Interviewer: The target is the SET domain of the histone-lysine N-methyltransferase SETD7 from Halocynthia roretzi.

Target sequence: ELVYAAPSKIPNAGEGLYAKCDVDQDTVMAFYNGVRLKQDEVENRDWSQNSNTISLTDDIAIDVPEEYVSTDNYCASLGHKVNHSFDPNCRYDIYQHPRFGFIKCVRTIRGVSEGDELTVHYT

Starting minibinder: SEKEELLRKLEKLAEEAGKKLNKKRIYPLAKYVLQVRAEYREKIKNSDDPEYEYKEFKRIIDEILRNA

Backbone model:
């Protein structure tokens, strides 16, 4: 376990993810997994419901169900807790999980120190 | 009032941006729009210069959309 959830240092961002130890560049820190939805289904609902959704392919998105958004009960997936920065230390990346298949992950783009908040440039 | 008008403009701009990002399937940026909206609602309500705060909000939203 390389991360922990705690209140974000970013205003109005709620919780964020933090590094438990020093890690090198290109380290997978968290998974972004959830329910697979068709992109049409996601487009047809209110845009504010899609804040914990991420595209996977042209046809499929991954969504974290509302009941798991604010909790660590969705223990195999914490990627939705990573907040945005214009000067990030991580990126979203494709990951081939041995059990879940293709998902997204949060991967470092530079060295990260213990206690640093993990951030991604949202795209 | 001035603050109420600026808050109405903020809500409209955020809604337009969120819908545009949703159409492009850039869903994490829609989350960021919600966070920025929450921040600037409070800044406008509490500011001695609410027009400056609205202009900063607009600048951020424009940057989000430029990079989308």
């Amino acid at each position: 376990e390389l991360v922990y959830a705690a209140p974000s240092k970013i205003p109005n961002a709620g919780e964020g993810l933090y590094a438990k130890c020093d890690v090198d560049q290109d380290t997978v820190m968290a998974f972004y997994n959830g329910v697979r939805l068709k992109q049409d289904e996601v487009e047809n609902r209110d845009w504010s419901q899609n804040s914990n959704t991420i595209s996977l392919t042209d046809d499929i998105a991954i969504d974290v169900p509302e009941e798991y958004v604010s909790t660590d009960n969705y223990c195999a997936s914490l990627g939705h807790k990573v907040n945005h920065s214009f000067d990030p230390n991580c990126r979203y990346d494709i990951y081939q999980h041995p059990r879940f298949g293709f998902i997204k992950c949060v991967r470092t783009i530079r060295g990260v120190s213990e206690g640093d908040e993990l951030t991604v440039h949202y795209t | 009032s001035e603050k109420e008008e600026l808050l109405r403009k903020l809500e409209k701009l955020a809604e337009e941006a969120g819908k545009k990002l949703n159409k492009k399937r850039i869903y994490p940026l829609a989350k960021y729009v919600l966070q920025v909206r929450a921040e600037y609602r409070e800044k406008i309500k509490n500011s001695d210069d609410p027009e400056y705060e609205y202009k900063e909000f607009k600048r951020i939203i424009d940057e989000i959309l430029r990079n989308a």

Designer: Every structure and outcome here comes from computational prediction, not from measurement.

Interviewer: The first variant changes the binder's K to I at position 19 and Y to W at position 32. What happens?

Designer: K19 rests against the target's W47, and Y32 against its H84, F86 and Y122. The variant scores far below the starting design, which remains our template, the best design so far. No reliable binding pose emerges, so neither change can be singled out.

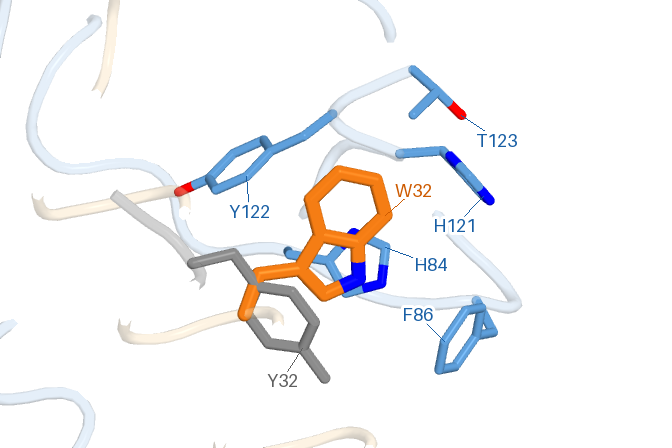
Y to W at position 32, with the old side chain gray, the new one orange, and target residues including H84, F86 and Y122 blue. In every panel, a dashed line is a polar contact in that particular model; a bond that most other predictions lack is treated as absent in the text.

Interviewer: What about K to E at position 45?

Designer: K45, in the binder's second helix, has no lasting contact with the target. This variant scores about level with the template and is not kept. Glutamate makes no stable contact either, which probably explains why reversing the charge matters little.

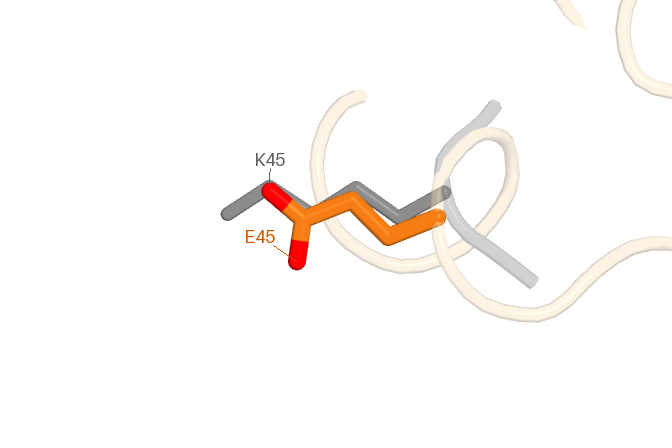
K to E at position 45, with no target residue near enough to show.

Interviewer: And E to N at position 15, with Y to K at position 27?

Designer: E15, in the first helix, touches and hydrogen-bonds to target W47, near the like-charged D46. Y27 hydrogen-bonds to target Q39 and lies against V42, N50, T53 and I54. The pair scores below the template. N15 keeps the hydrogen bond, but K27 contacts target Y122 and the H121 backbone instead. Losing the aromatic packing is a likely cost, though position 15 may contribute.

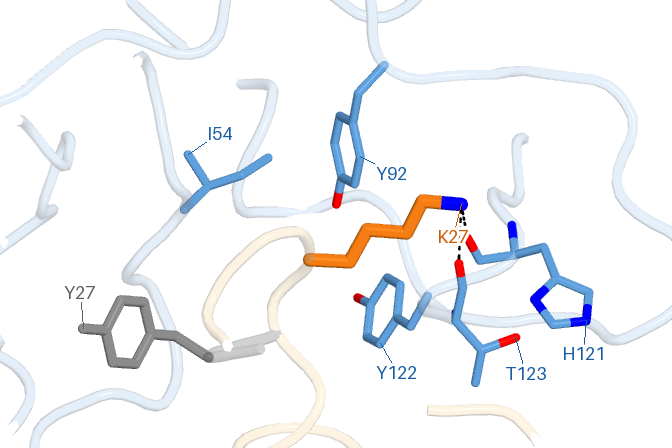
Y to K at position 27, with the old binder overlaid on the new pose, near target I54, H121 and Y122.

Interviewer: How does K to V at position 19 fare with V to W at position 33?

Designer: Both original residues touch target W47. The result is far below the template, with no dependable pose. A bulky tryptophan might crowd W47, but its effect cannot be separated from the loss of lysine.

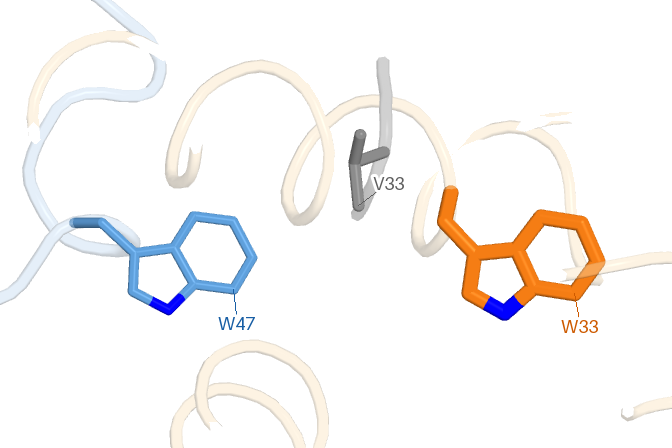
V to W at position 33, overlaid on the template's pose beside target W47.

Interviewer: Take K to M at position 19 and A to V at position 30.

Designer: A30, like K19, sits against target W47. This variant also scores far below the template. Its placement is uncertain, so contacts offer no explanation.

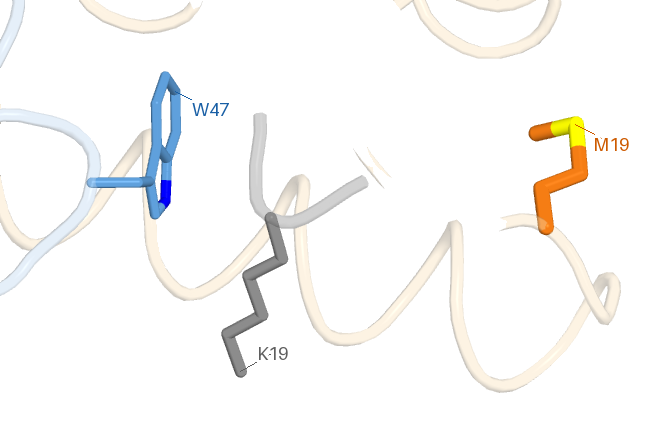
K to M at position 19, overlaid on the template's pose beside target W47.

Interviewer: What does Y to W at position 27 do?

Designer: The tyrosine, at the start of the second helix, bonds to target Q39 and nestles among V42, N50, T53 and I54. Tryptophan scores above it, and this variant becomes the template. W27 keeps those partners, adds a hydrogen bond to target S55 and reaches E43. The larger ring probably fills this partly polar site better while still offering a hydrogen-bond donor. Nearby, binder P28 trades target Y92 for I54.

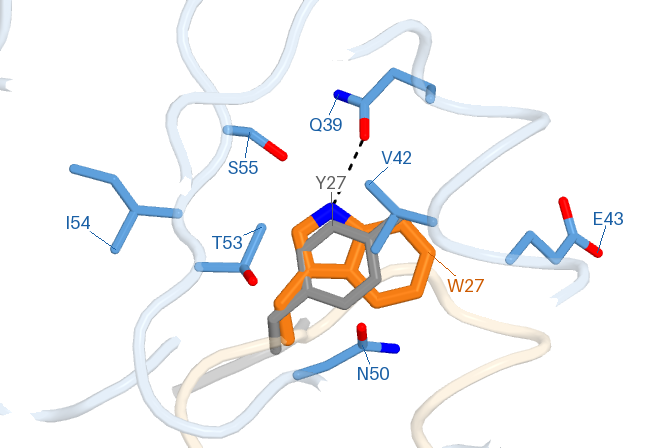
Y to W at position 27 among target Q39, V42, E43, N50, T53, I54 and S55.

Interviewer: And R to M at position 37?

Designer: R37 only grazes target W47. The variant scores below the template. Methionine finds no lasting partner, and binder V33 loses target W47, P28 loses I54, and N22 loses its bond to the R45 backbone. The arginine may therefore help position other residues.

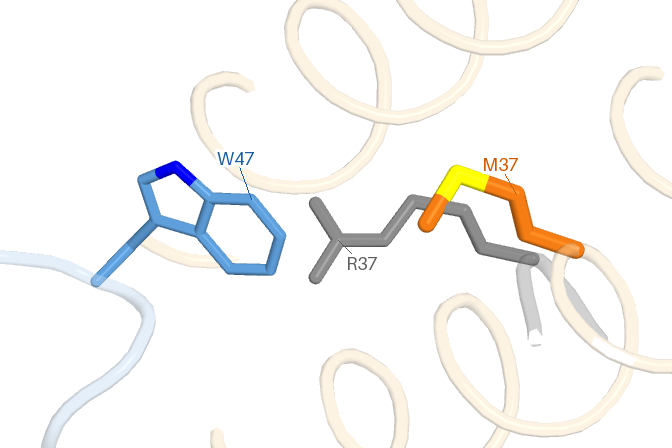
R to M at position 37 near target W47.

Interviewer: What comes of R to S at position 25 with A to K at position 30?

Designer: R25, in a binder loop, leans on target Q39 and forms salt bridges with D40 and E43, while A30 touches W47. Together the changes score far below the template, without a trustworthy pose. Serine cannot form those salt bridges, a plausible cost, although the new lysine could also be responsible.

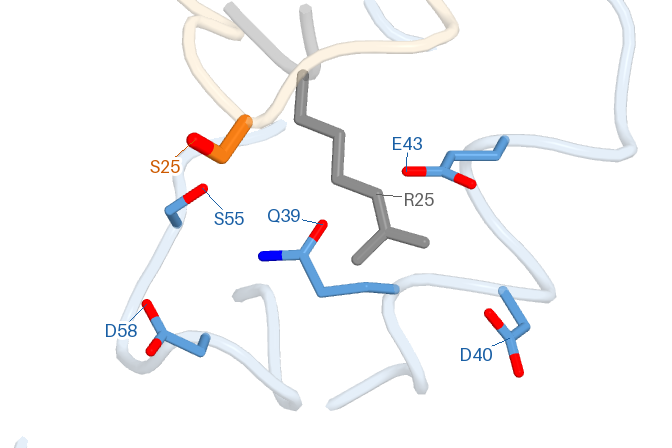
R to S at position 25 near target Q39, D40 and E43.

Interviewer: Consider P to Y at position 28 and N to V at position 67.

Designer: P28 contacts target I54 and Y122, and N67, in the third helix, contacts F86. The variant scores about even with the template, which stays. V67 still meets F86. Y28 spreads across the target's Y32, S51, N52, Y92 and Y122, hydrogen-bonding to Y92 and the backbones of H80 and V82. However, binder K31 loses Y122 and A38 loses N12, so gains and losses may cancel.

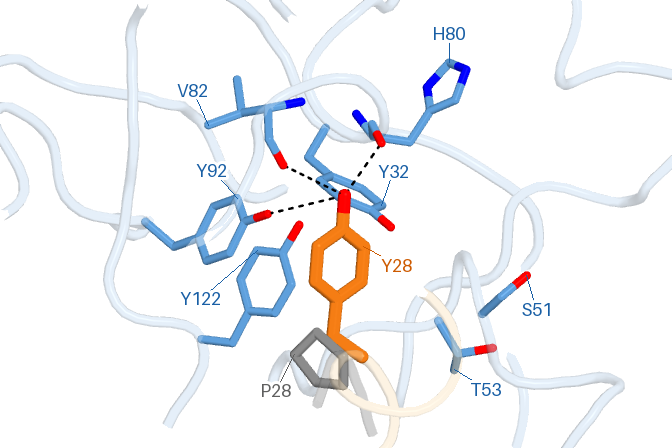
P to Y at position 28 among the target's Y32, S51, H80, V82, Y92 and Y122.

Interviewer: What about L to S at position 29 and L to F at position 34?

Designer: L29 lies against target Y122, and L34 against W47 and S48. This one scores far below the template. F34 keeps the same partners, whereas S29 only brushes Y122 and T123. Lost hydrophobic contact at 29 is a likely cause, but phenylalanine's bulk may matter too.

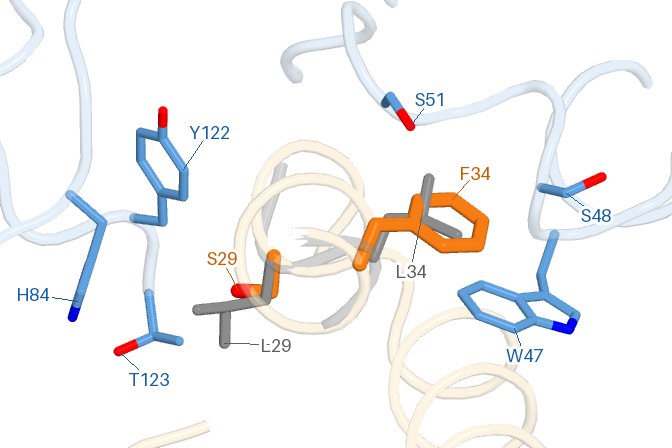
L to F at position 34 and L to S at position 29, with target W47, S48, Y122 and T123.

Interviewer: And E to I at position 15 with N to V at position 22?

Designer: Both original residues touch target W47. E15 also hydrogen-bonds to it, and N22 bonds to target N50 and the backbones of E43 and R45. The score falls far below the template's, and no pose is convincing. Neither new side chain can hydrogen-bond, which suggests that this face of the first helix needs some polar groups.

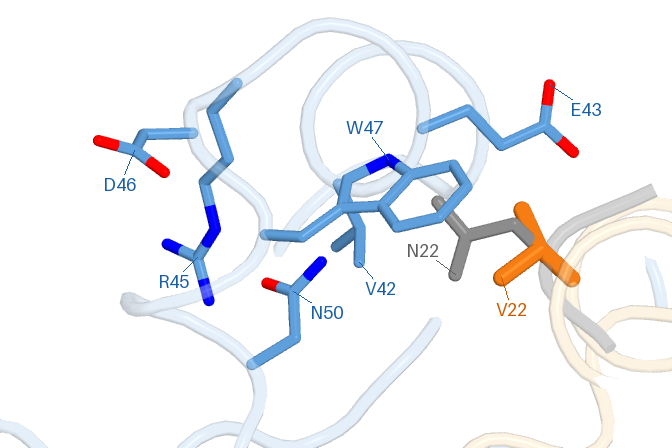
N to V at position 22 near target E43, R45, W47 and N50.

Interviewer: Suppose K to L at position 19 accompanies P to Y at position 28.

Designer: In this template K19 just skims target W47, while P28 meets I54 and Y122. The combination scores far below the template and cannot be placed reliably. Since Y28 is tolerated in another pairing, suspicion falls on position 19. Every variant replacing that lysine fares badly, though none changes it alone, and its light contact does not explain why.

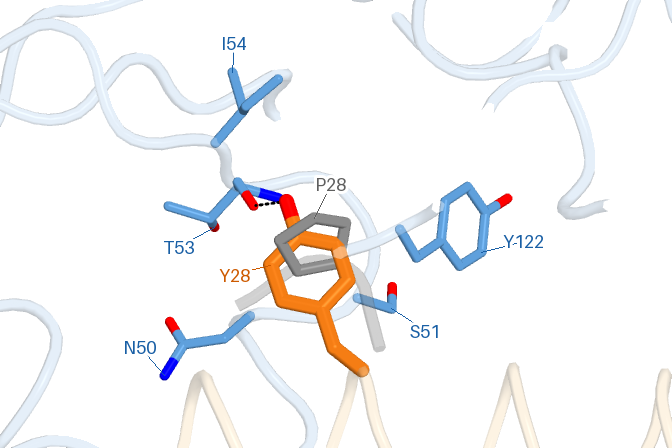
P to Y at position 28 near target S51, I54 and Y122.

Interviewer: How about E to L at position 39 and K to E at position 58?

Designer: E39 touches target P11, and K58, in the third helix, has no regular target partner. Scoring above the template, this variant replaces it, with both changes carried forward. L39 covers target P11 and N12, while E58 remains without a partner. Leucine may sit better against that loop, but an indirect effect of the charge reversal is also possible.

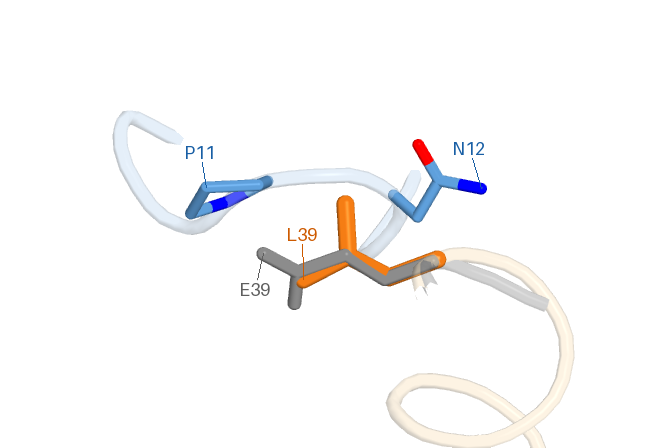
E to L at position 39 beside target P11 and N12.

Interviewer: What happens with A to L at position 30 and L to K at position 34?

Designer: Both original residues contact target W47, and L34 also meets S48. The pair scores above the template and becomes the new one. L30 extends across target W47, N50 and S51. K34 stays against W47 and hydrogen-bonds to S51 and the S48 backbone. Leucine plausibly fills spare room, while lysine offers a carbon chain to the ring and an amine to the polar groups beyond. Either could drive the gain, and size alone seems not to explain the earlier variants at 30.

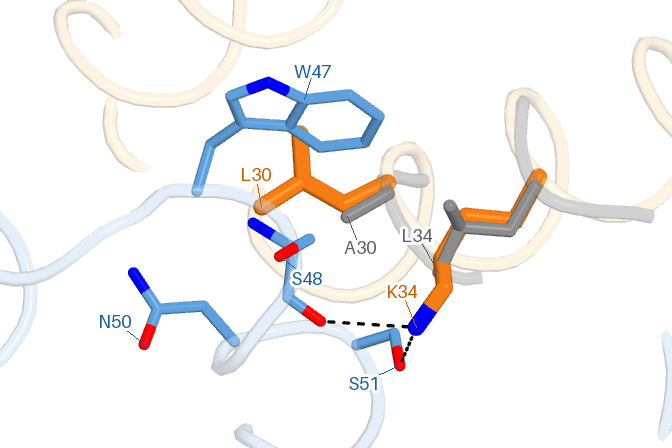
L to K at position 34 and A to L at position 30, with target W47, S48, N50 and S51.

Interviewer: And P to A at position 28 with K to I at position 31?

Designer: P28 rests on target Y92 and Y122. K31 lies along target S51 and Y122, hydrogen-bonding to N52 and the H80 backbone. The variant scores far below the template, with no settled pose. Isoleucine cannot supply lysine's hydrogen bonds and alanine lacks proline's rigid ring, so either loss could matter.

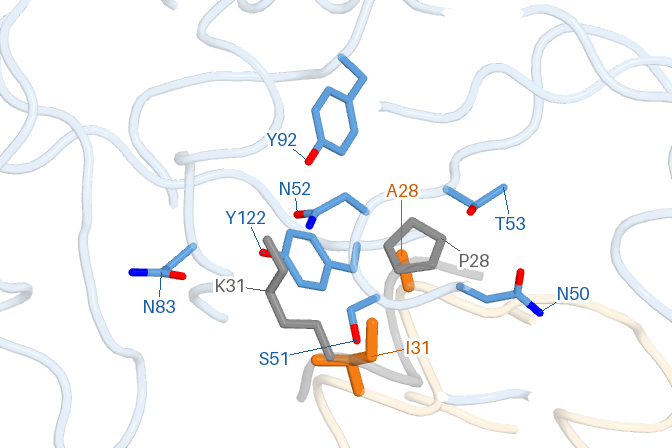
K to I at position 31 and P to A at position 28, near target S51, N52, Y92 and Y122.

Interviewer: What about W to H at position 27 and A to Y at position 38?

Designer: W27 occupies its site around target V42 and I54, bonding to Q39 and S55, and A38 touches N12. These changes score far below the template. H27 keeps V42, N50 and T53 but loses the hydrogen bonds and the contacts with E43 and I54. Y38 has no stable partner, and binder R25 loses its salt bridge to E43. Histidine is probably too small for the site, though tyrosine may share the blame.

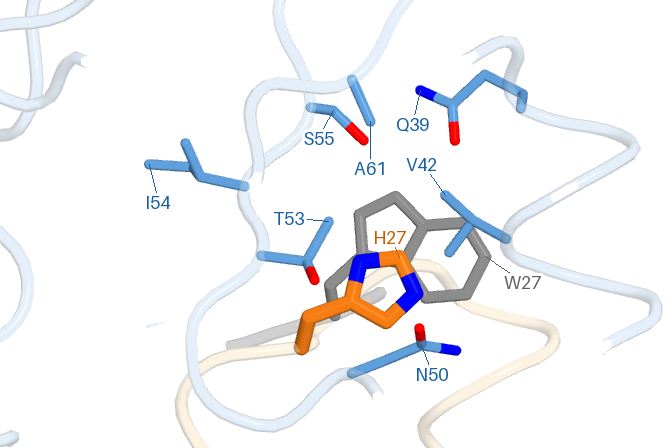
W to H at position 27 among target Q39, V42, N50, T53, I54 and S55.

Interviewer: Which design is best overall?

Designer: It combines Y to W at position 27, A to L at position 30, L to K at position 34, E to L at position 39 and K to E at position 58. It scores far above the start, with a confidently predicted interface.

Its sequence is: SEKEELLRKLEKLAEEAGKKLNKKRIWPLLKYVKQVRALYREKIKNSDDPEYEYKEFERIIDEILRNA

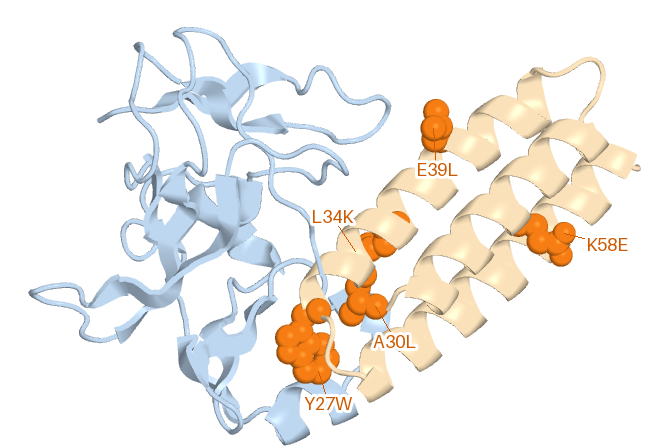
The whole final complex, with the target pale blue, the binder pale orange and side chains that differ from the start as orange spheres.

Interviewer: What does this target want from a binder?

Designer: The predictions favor a large aromatic side chain that can hydrogen-bond at binder position 27, between target Q39 and S55. Tryptophan there is the only gain traced to a single change.

Around target W47, they favor hydrophobic contact from binder L30 and V33, bordered by hydrogen bonds from E15, N22 and K34. Around target Y122, the best design keeps binder P28, hydrophobic L29, aromatic Y32 and the long, hydrogen-bonding K31. Positive R25 pairs with target E43, while small A38 and nonpolar L39 meet target N12.

The predictions argue against methionine at 37 and, less certainly because the changes come in pairs, against replacing K19, shrinking 27 or 29, enlarging 32, 33 or 38, or stripping the polar or charged groups from 15, 22, 25 or 31. Extra contacts alone, as with tyrosine at 28, need not improve predicted binding.